Researcher: The target is an Hpt domain-containing protein from Slackia.

Target sequence: MANIKEALAGVADYDAAVERFMGSEAMYVRFLGKFVNDESYGKLVAAMDAGDAKSAFEAAHTLKGTSATLELTDVARATGPVVESLRAGDVEVARTVFPPLKSAYDQAMEVLRAL

Starting binder sequence: DPELRRELKFWFRGLEALIKRMGAEEEFEDALENVRASARDEGGSPDFLLLRALRLFQRLKRYVEGSDGEDKRMFERIERRGKEVFRKYMREED

Predicted structure:
Amino acid sequence: MANIKEALAGVADYDAAVERFMGSEAMYVRFLGKFVNDESYGKLVAAMDAGDAKSAFEAAHTLKGTSATLELTDVARATGPVVESLRAGDVEVARTVFPPLKSAYDQAMEVLRAL
Amino acid sequence: DPELRRELKFWFRGLEALIKRMGAEEEFEDALENVRASARDEGGSPDFLLLRALRLFQRLKRYVEGSDGEDKRMFERIERRGKEVFRKYMREED
Repeated sequence: MANIKEALAGVADYDAAVERFMGSEAMYVRFLGKFVNDESYGKLVAAMDAGDAKSAFEAAHTLKGTSATLELTDVARATGPVVESLRAGDVEVARTVFPPLKSAYDQAMEVLRAL
Repeated sequence: DPELRRELKFWFRGLEALIKRMGAEEEFEDALENVRASARDEGGSPDFLLLRALRLFQRLKRYVEGSDGEDKRMFERIERRGKEVFRKYMREED
């Protein structure tokens, strides 16, 4: 299946994801669609703007888990420093390490919405 | 969908039983608890339960990779059951 795999090149590890979904590309694509509608990223941004480290941590932790399971590798990797800063309660540090996550998320979302 | 959540819980219990049979509970403790927390959230979406169980499944698959005998046969039965649950999931989402 060339068009989905090629469309995701650079934002997702397609082969690892499909293997995780027991060989089901259809299931993987369906959950990618659910990720497009997931509120975790928006909740993270809102909580960081409000200085609410606890809410921001919960959102970032969820985003990291879901992106990792869907093999959105740049998003998962970039979320890590944000999660760790927020675990420590350091919203200001989280804001400074957030731009790579925004970039990875925006890139992934552009690709996922075009599917 | 309560029926889909029940199917996922049964599938998870198969994974849990194999881990216990292998004596590997300590190695999988965090992953097991993550799935249990999702399973206890009866009002929650089955999507989170499924995603967490898939992560547990993938770790267990790697853990039994290269195994012979009953552990591998048990894992293969669990995998077949998972594919049936996924088929039902896709049908209900159509």

Modeller: Every structure and binding change here is a computational prediction, not an experimental observation.

Researcher: Is R52Q in the binder good or bad for binding?

Modeller: Neither, in the prediction. Position 52, in the binder's third helix, makes no lasting contact with the target as arginine or glutamine, which may be why its charge is dispensable. Binder L51 picks up a contact with target T66, but the starting design remains the incumbent.

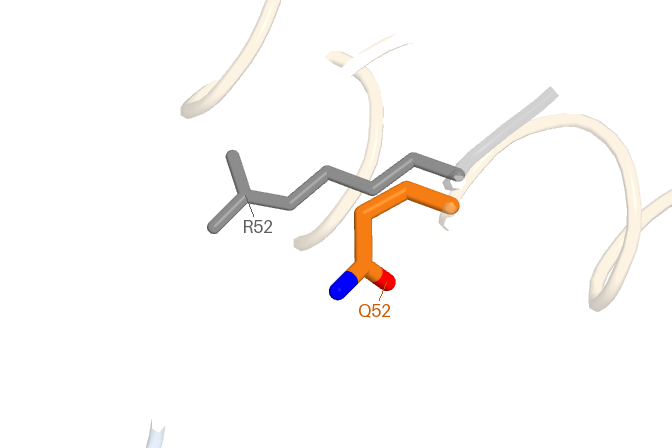
R52Q is shown with the old side chain gray and the new one orange; target residues, blue in these close-ups, are too distant to appear here. Here and below, any dashes link polar atoms that lie close in one sampled model; the text follows the consensus of the predictions, so the two can differ.

Researcher: Can the N34Y variant out-bind the incumbent?

Modeller: No, it is predicted to tie. The asparagine in the binder's second helix has no stable contact with the target, whereas the larger tyrosine reaches target H61. That extra contact brings no evident benefit, so N34 stays.

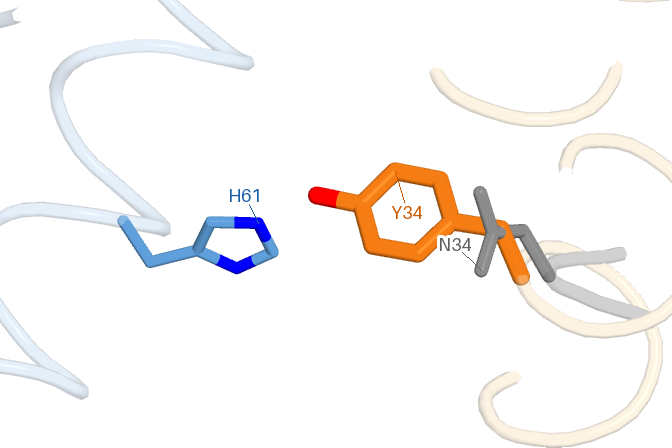
Binder edit N34Y is shown with target H61.

Researcher: Is binding gained or reduced with D47N and M90A together?

Modeller: Reduced, by prediction. Binder D47, in the third helix, lies against target F31 and forms a salt bridge with target K34. Binder M90, in the fourth, rests on target A26, M27 and R30, with a backbone hydrogen bond to R30. The variant cannot be placed reliably on the target. Losing the charge or the nonpolar bulk could be responsible, and neither edit is kept.

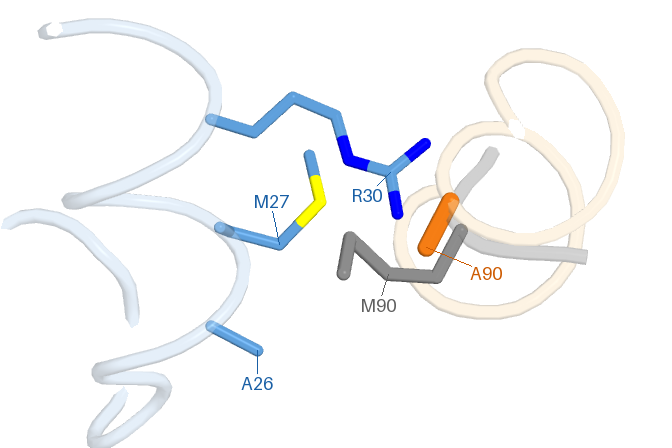
Binder edit M90A is shown with target A26, M27 and R30.

Researcher: I need a binder at least as good as the incumbent. Does F48K with L51V clear that bar?

Modeller: Yes, it is predicted to match it. In the binder's third helix, lysine gives up the contact F48 makes with target T62. The shorter valine keeps target F31 and T69 but loses F21, and binder L54 loses target R20. The contacts don't explain why these losses are tolerated. The incumbent stays.

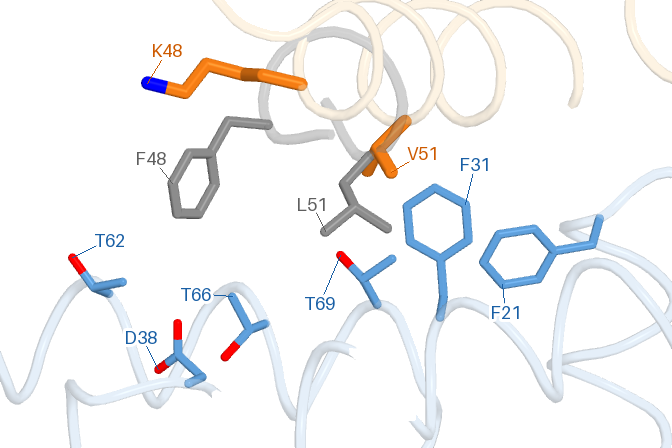
Binder edits L51V and F48K are shown with target F21, F31, D38, T62, T66 and T69.

Researcher: Describe how the Y89M variant binds compared with the incumbent.

Modeller: It is expected to bind about as well. Y89, in the binder's fourth helix, spans target M27 and F31, while methionine reaches only M27. Binder M90 also lets go of target R30, and binder E93 loses its salt bridge to target K34. A flexible nonpolar chain may be an adequate substitute, but it offers no advantage and Y89 stays.

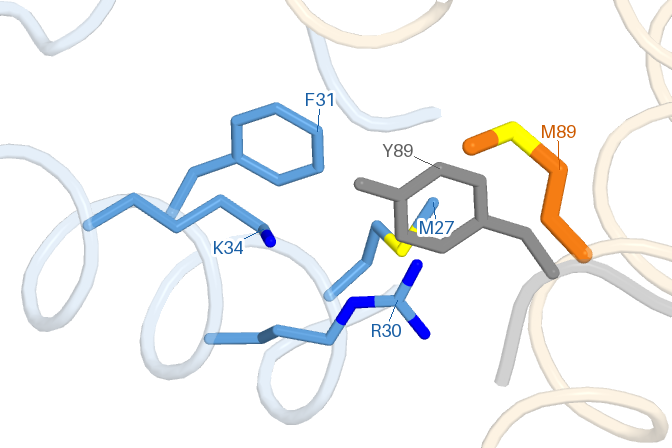
Binder edit Y89M is shown with target M27, R30, F31 and K34.

Researcher: Are L50F and E93D together good or bad for binding?

Modeller: Bad, the prediction says. In the incumbent, L50 in the third helix meets target F31, and E93 in the fourth lies along target R30 and pairs with target K34. The variant's placement is too uncertain to read new contacts. Phenylalanine may fit poorly where leucine sits, or aspartate may be too short to reach the lysine. Both edits are dropped.

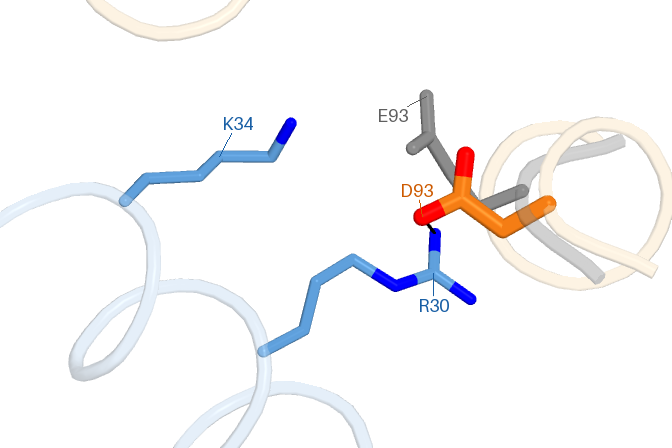
Binder edit E93D is shown with target R30 and K34.

Researcher: Can a variant with L50M and K83A out-bind the incumbent?

Modeller: No, it is predicted to fall short. Methionine replaces the branched leucine against target F31, and alanine replaces a fourth-helix lysine that only grazes target M22. No dependable binding arrangement emerges, and the pair is discarded. Both replacements of binder L50 accompany a loss, suggesting that leucine's shape matters, though each comes with a second edit.

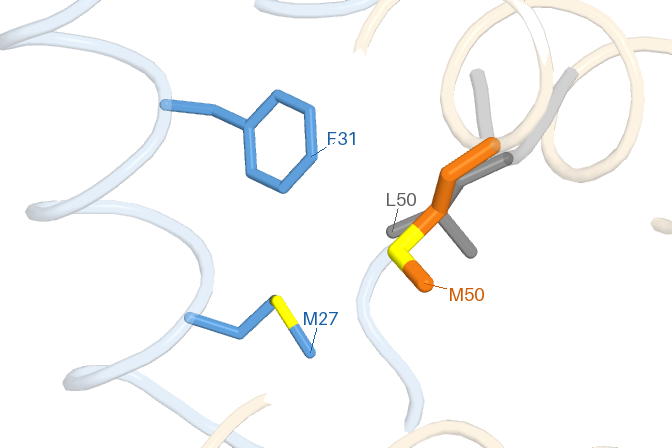
Binder edit L50M is shown with target M27 and F31.

Researcher: Is binding gained or reduced with D47S and Q58G?

Modeller: Neither; predicted binding is about unchanged. Serine still touches target F31 and K34 but cannot form the salt bridge. Q58, in the binder's third helix, leans on target R20, which glycine hardly reaches. Meanwhile binder K61 gains a salt bridge to target E19, possibly offsetting the losses. The incumbent is retained.

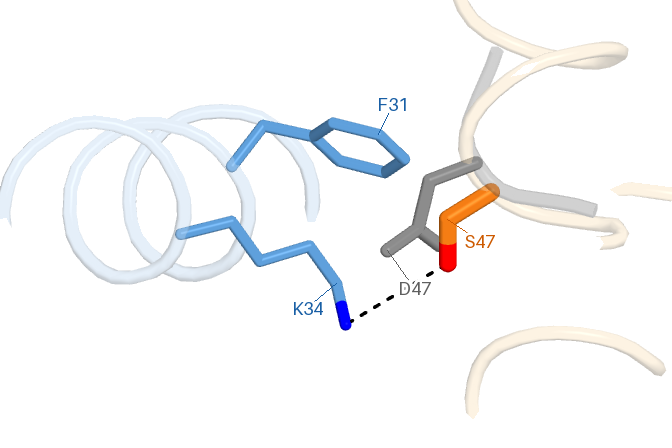
Binder edit D47S is shown with target F31 and K34.

Researcher: Is the Y89I variant at least as good as the incumbent?

Modeller: No, its predicted binding falls short. Isoleucine keeps target M27 but trades F31 for R30, and binder E93 loses its salt bridge to target K34. Methionine loses F31 and that bridge too, yet ties, so those losses alone don't explain the difference. Isoleucine's branching near the backbone may suit this helical site less well. Y89 stays.

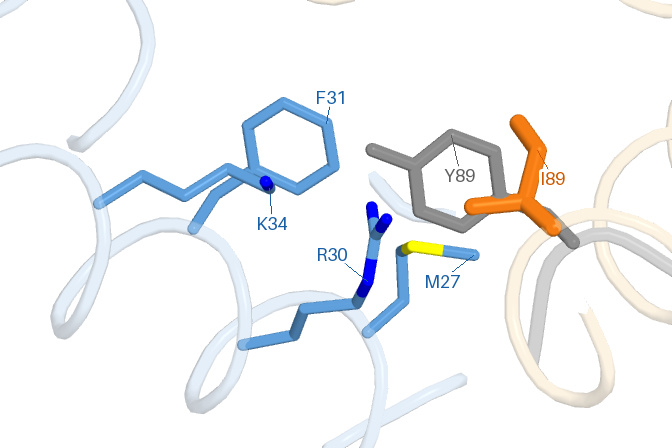
Binder edit Y89I is shown with target M27, R30, F31 and K34.

Researcher: How does a variant with D47H and Q58V bind compared with the incumbent?

Modeller: Far more weakly, by prediction, and its position on the target is unresolved. Histidine puts a bulkier ring with no negative charge where aspartate pairs with target K34. Valine removes the polar amide beside target R20. Either could be a poor fit, and both are set aside.

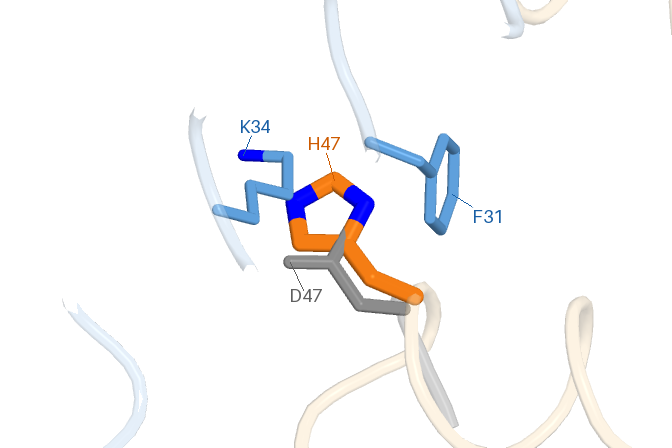
Binder edit D47H is shown with target F31 and K34.

Researcher: Is F48Y good or bad for binding?

Modeller: Good, in the prediction. Phenylalanine contacts only target T62. Tyrosine keeps that contact, adds target T66 and hydrogen-bonds to target D38, in a loop. Binder L51 also gains target T66. The added hydroxyl probably helps by giving the ring a polar partner at the rim of the interface. The F48Y variant becomes the incumbent.

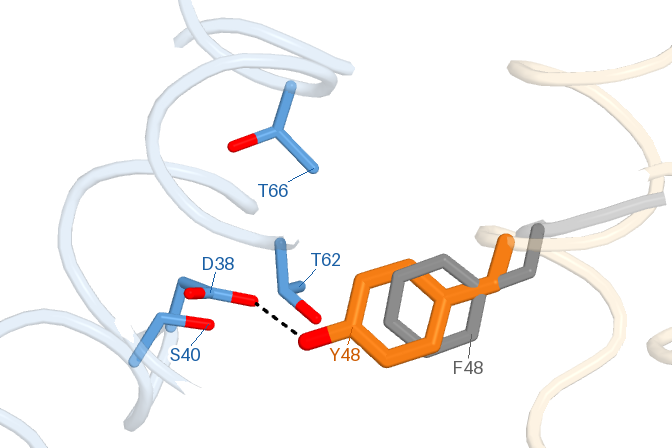
Binder edit F48Y is shown with target D38, S40, T62 and T66.

Researcher: Can D47S, added to this incumbent, out-bind it?

Modeller: No, it is predicted to bind more weakly. Serine stays against target F31 but loses both the salt bridge and all contact with target K34. That suggests the charge pair is useful. The earlier tie involving D47S includes Q58G, lacks Y48 and has a new salt bridge elsewhere that may compensate. D47 stays.

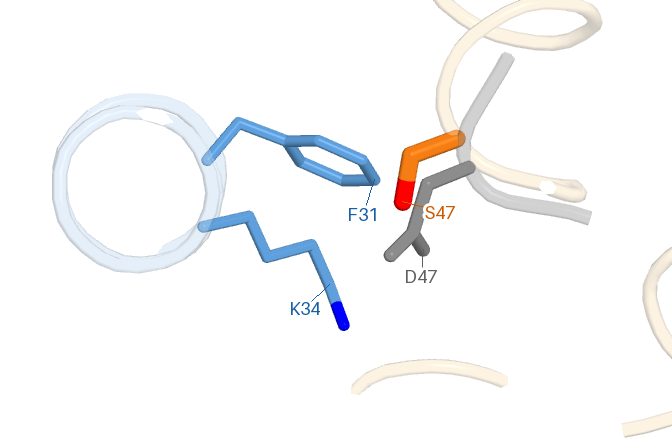
Binder edit D47S, on the Y48 background, is shown with target F31 and K34.

Researcher: Is binding gained or reduced with L51K and Q58K?

Modeller: Greatly reduced in the prediction, with no trustworthy placement of the binder. Binder L51 nestles among target F21, F31, T66 and T69, where a lysine would probably have to bury its charge. A lysine at binder position 58 could also repel target R20. Their effects cannot be separated, and neither is kept.

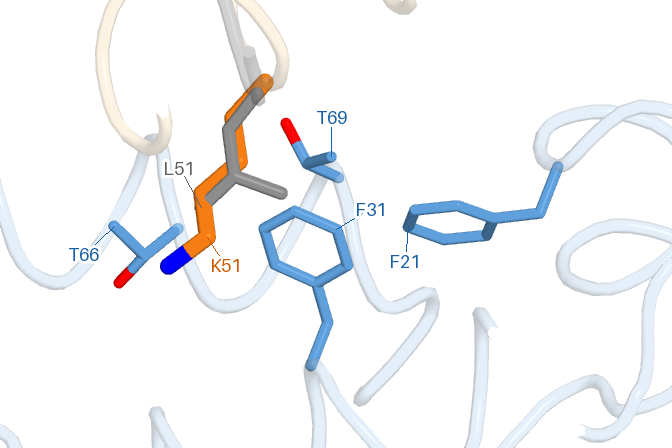
Binder edit L51K is shown with target F21, F31, T66 and T69.

Researcher: Does the D47V variant meet the bar set by the incumbent?

Modeller: No, it is expected to bind less well. Like serine on this background, valine touches target F31 but loses K34, and here binder F86 also loses target F21. A nonpolar contact apparently cannot replace the charge pair, so D47 stays.

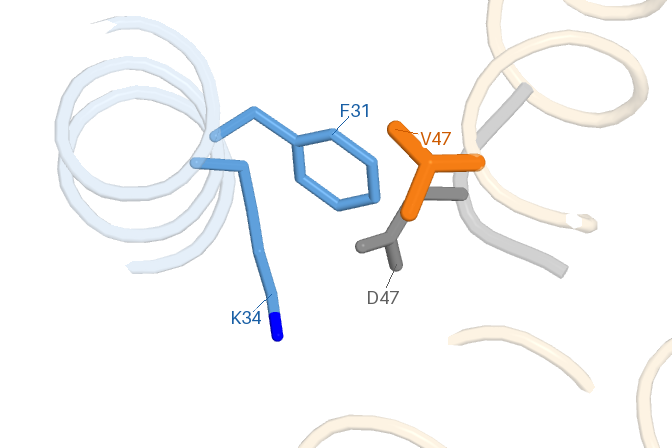
Binder edit D47V is shown with target F31 and K34.

Researcher: Describe how a variant with Q58N and M90L binds compared with the incumbent.

Modeller: It is predicted to bind far more tightly. The shorter asparagine stays against target R20 and adds a hydrogen bond to its backbone. Leucine keeps methionine's contacts with target A26 and M27 but gives up R30. Elsewhere, binder L50 gains target M27, binder F86 gains target S24, and binder R52 hydrogen-bonds to target T62, while binder Y48 and L51 lose target T66 and T69 respectively. The interface seems to settle into a better fit, though neither edit can be credited alone. Both join Y48 in the new incumbent.

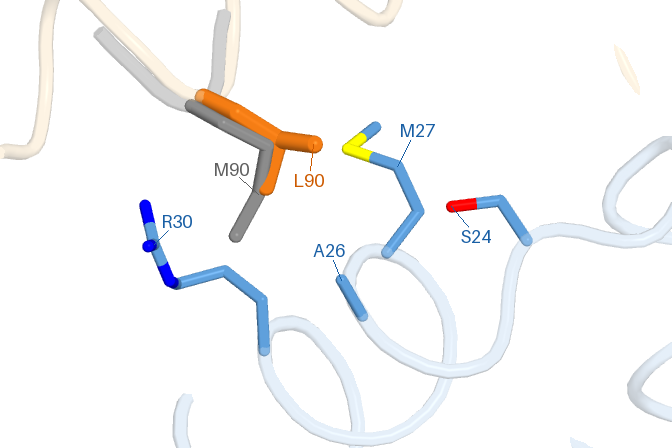
Binder edit M90L is shown with target S24, A26, M27 and R30.

Researcher: Is D94S good or bad for binding?

Modeller: Neither, as modelled. D94, in the loop at the binder's end, forms a salt bridge with target R30, while serine makes no persistent contact. A charge pair on a probably mobile, exposed tail may contribute little. The incumbent keeps D94.

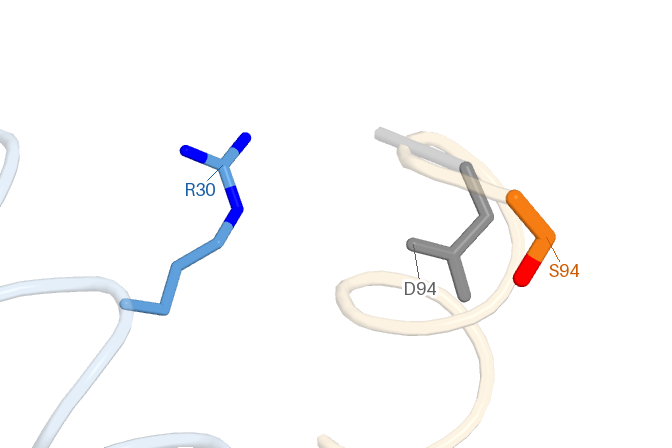
Binder edit D94S is shown with target R30.

Researcher: Which design is best overall?

Modeller: The one carrying F48Y, Q58N and M90L. It has a confidently modelled interface and is predicted to bind far better than the start.

Final binder sequence: DPELRRELKFWFRGLEALIKRMGAEEEFEDALENVRASARDEGGSPDYLLLRALRLFNRLKRYVEGSDGEDKRMFERIERRGKEVFRKYLREED

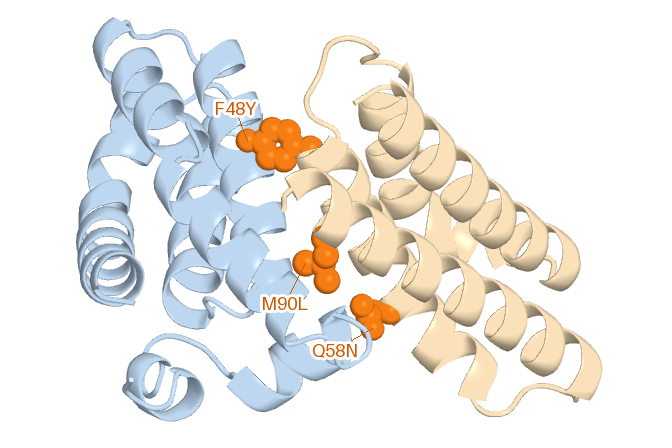
The final complex shows the target in pale blue and the binder in pale orange, with side chains that differ from the start as orange spheres.

Researcher: What does this target want from a binder?

Modeller: The predictions favor nonpolar side chains over target F21, M22, M27 and F31, supplied mainly by the binder's third and fourth helices. Binder L50, L51, L54, F57, F86, Y89 and L90 cover this patch, helped by W11 from the first helix. Methionine is tolerated at binder position 89, and valine at 51 alongside F48K.

Around the patch, they favor well-placed polar groups: aspartate at binder position 47 for target K34, and tyrosine at 48, which hydrogen-bonds to target D38 and S40 in the final design. Asparagine at binder position 58, reaching the backbone of target R20, is favored together with leucine at 90. Binder E93 pairs with target R30 and K34, whereas the charge at binder position 94 looks optional.

The predictions argue against serine or valine alone at binder position 47, isoleucine at 89, and lysines at 51 and 58 together. They also suggest caution in replacing binder L50, shortening E93 or trimming position 90 to alanine, though that evidence comes only from paired edits.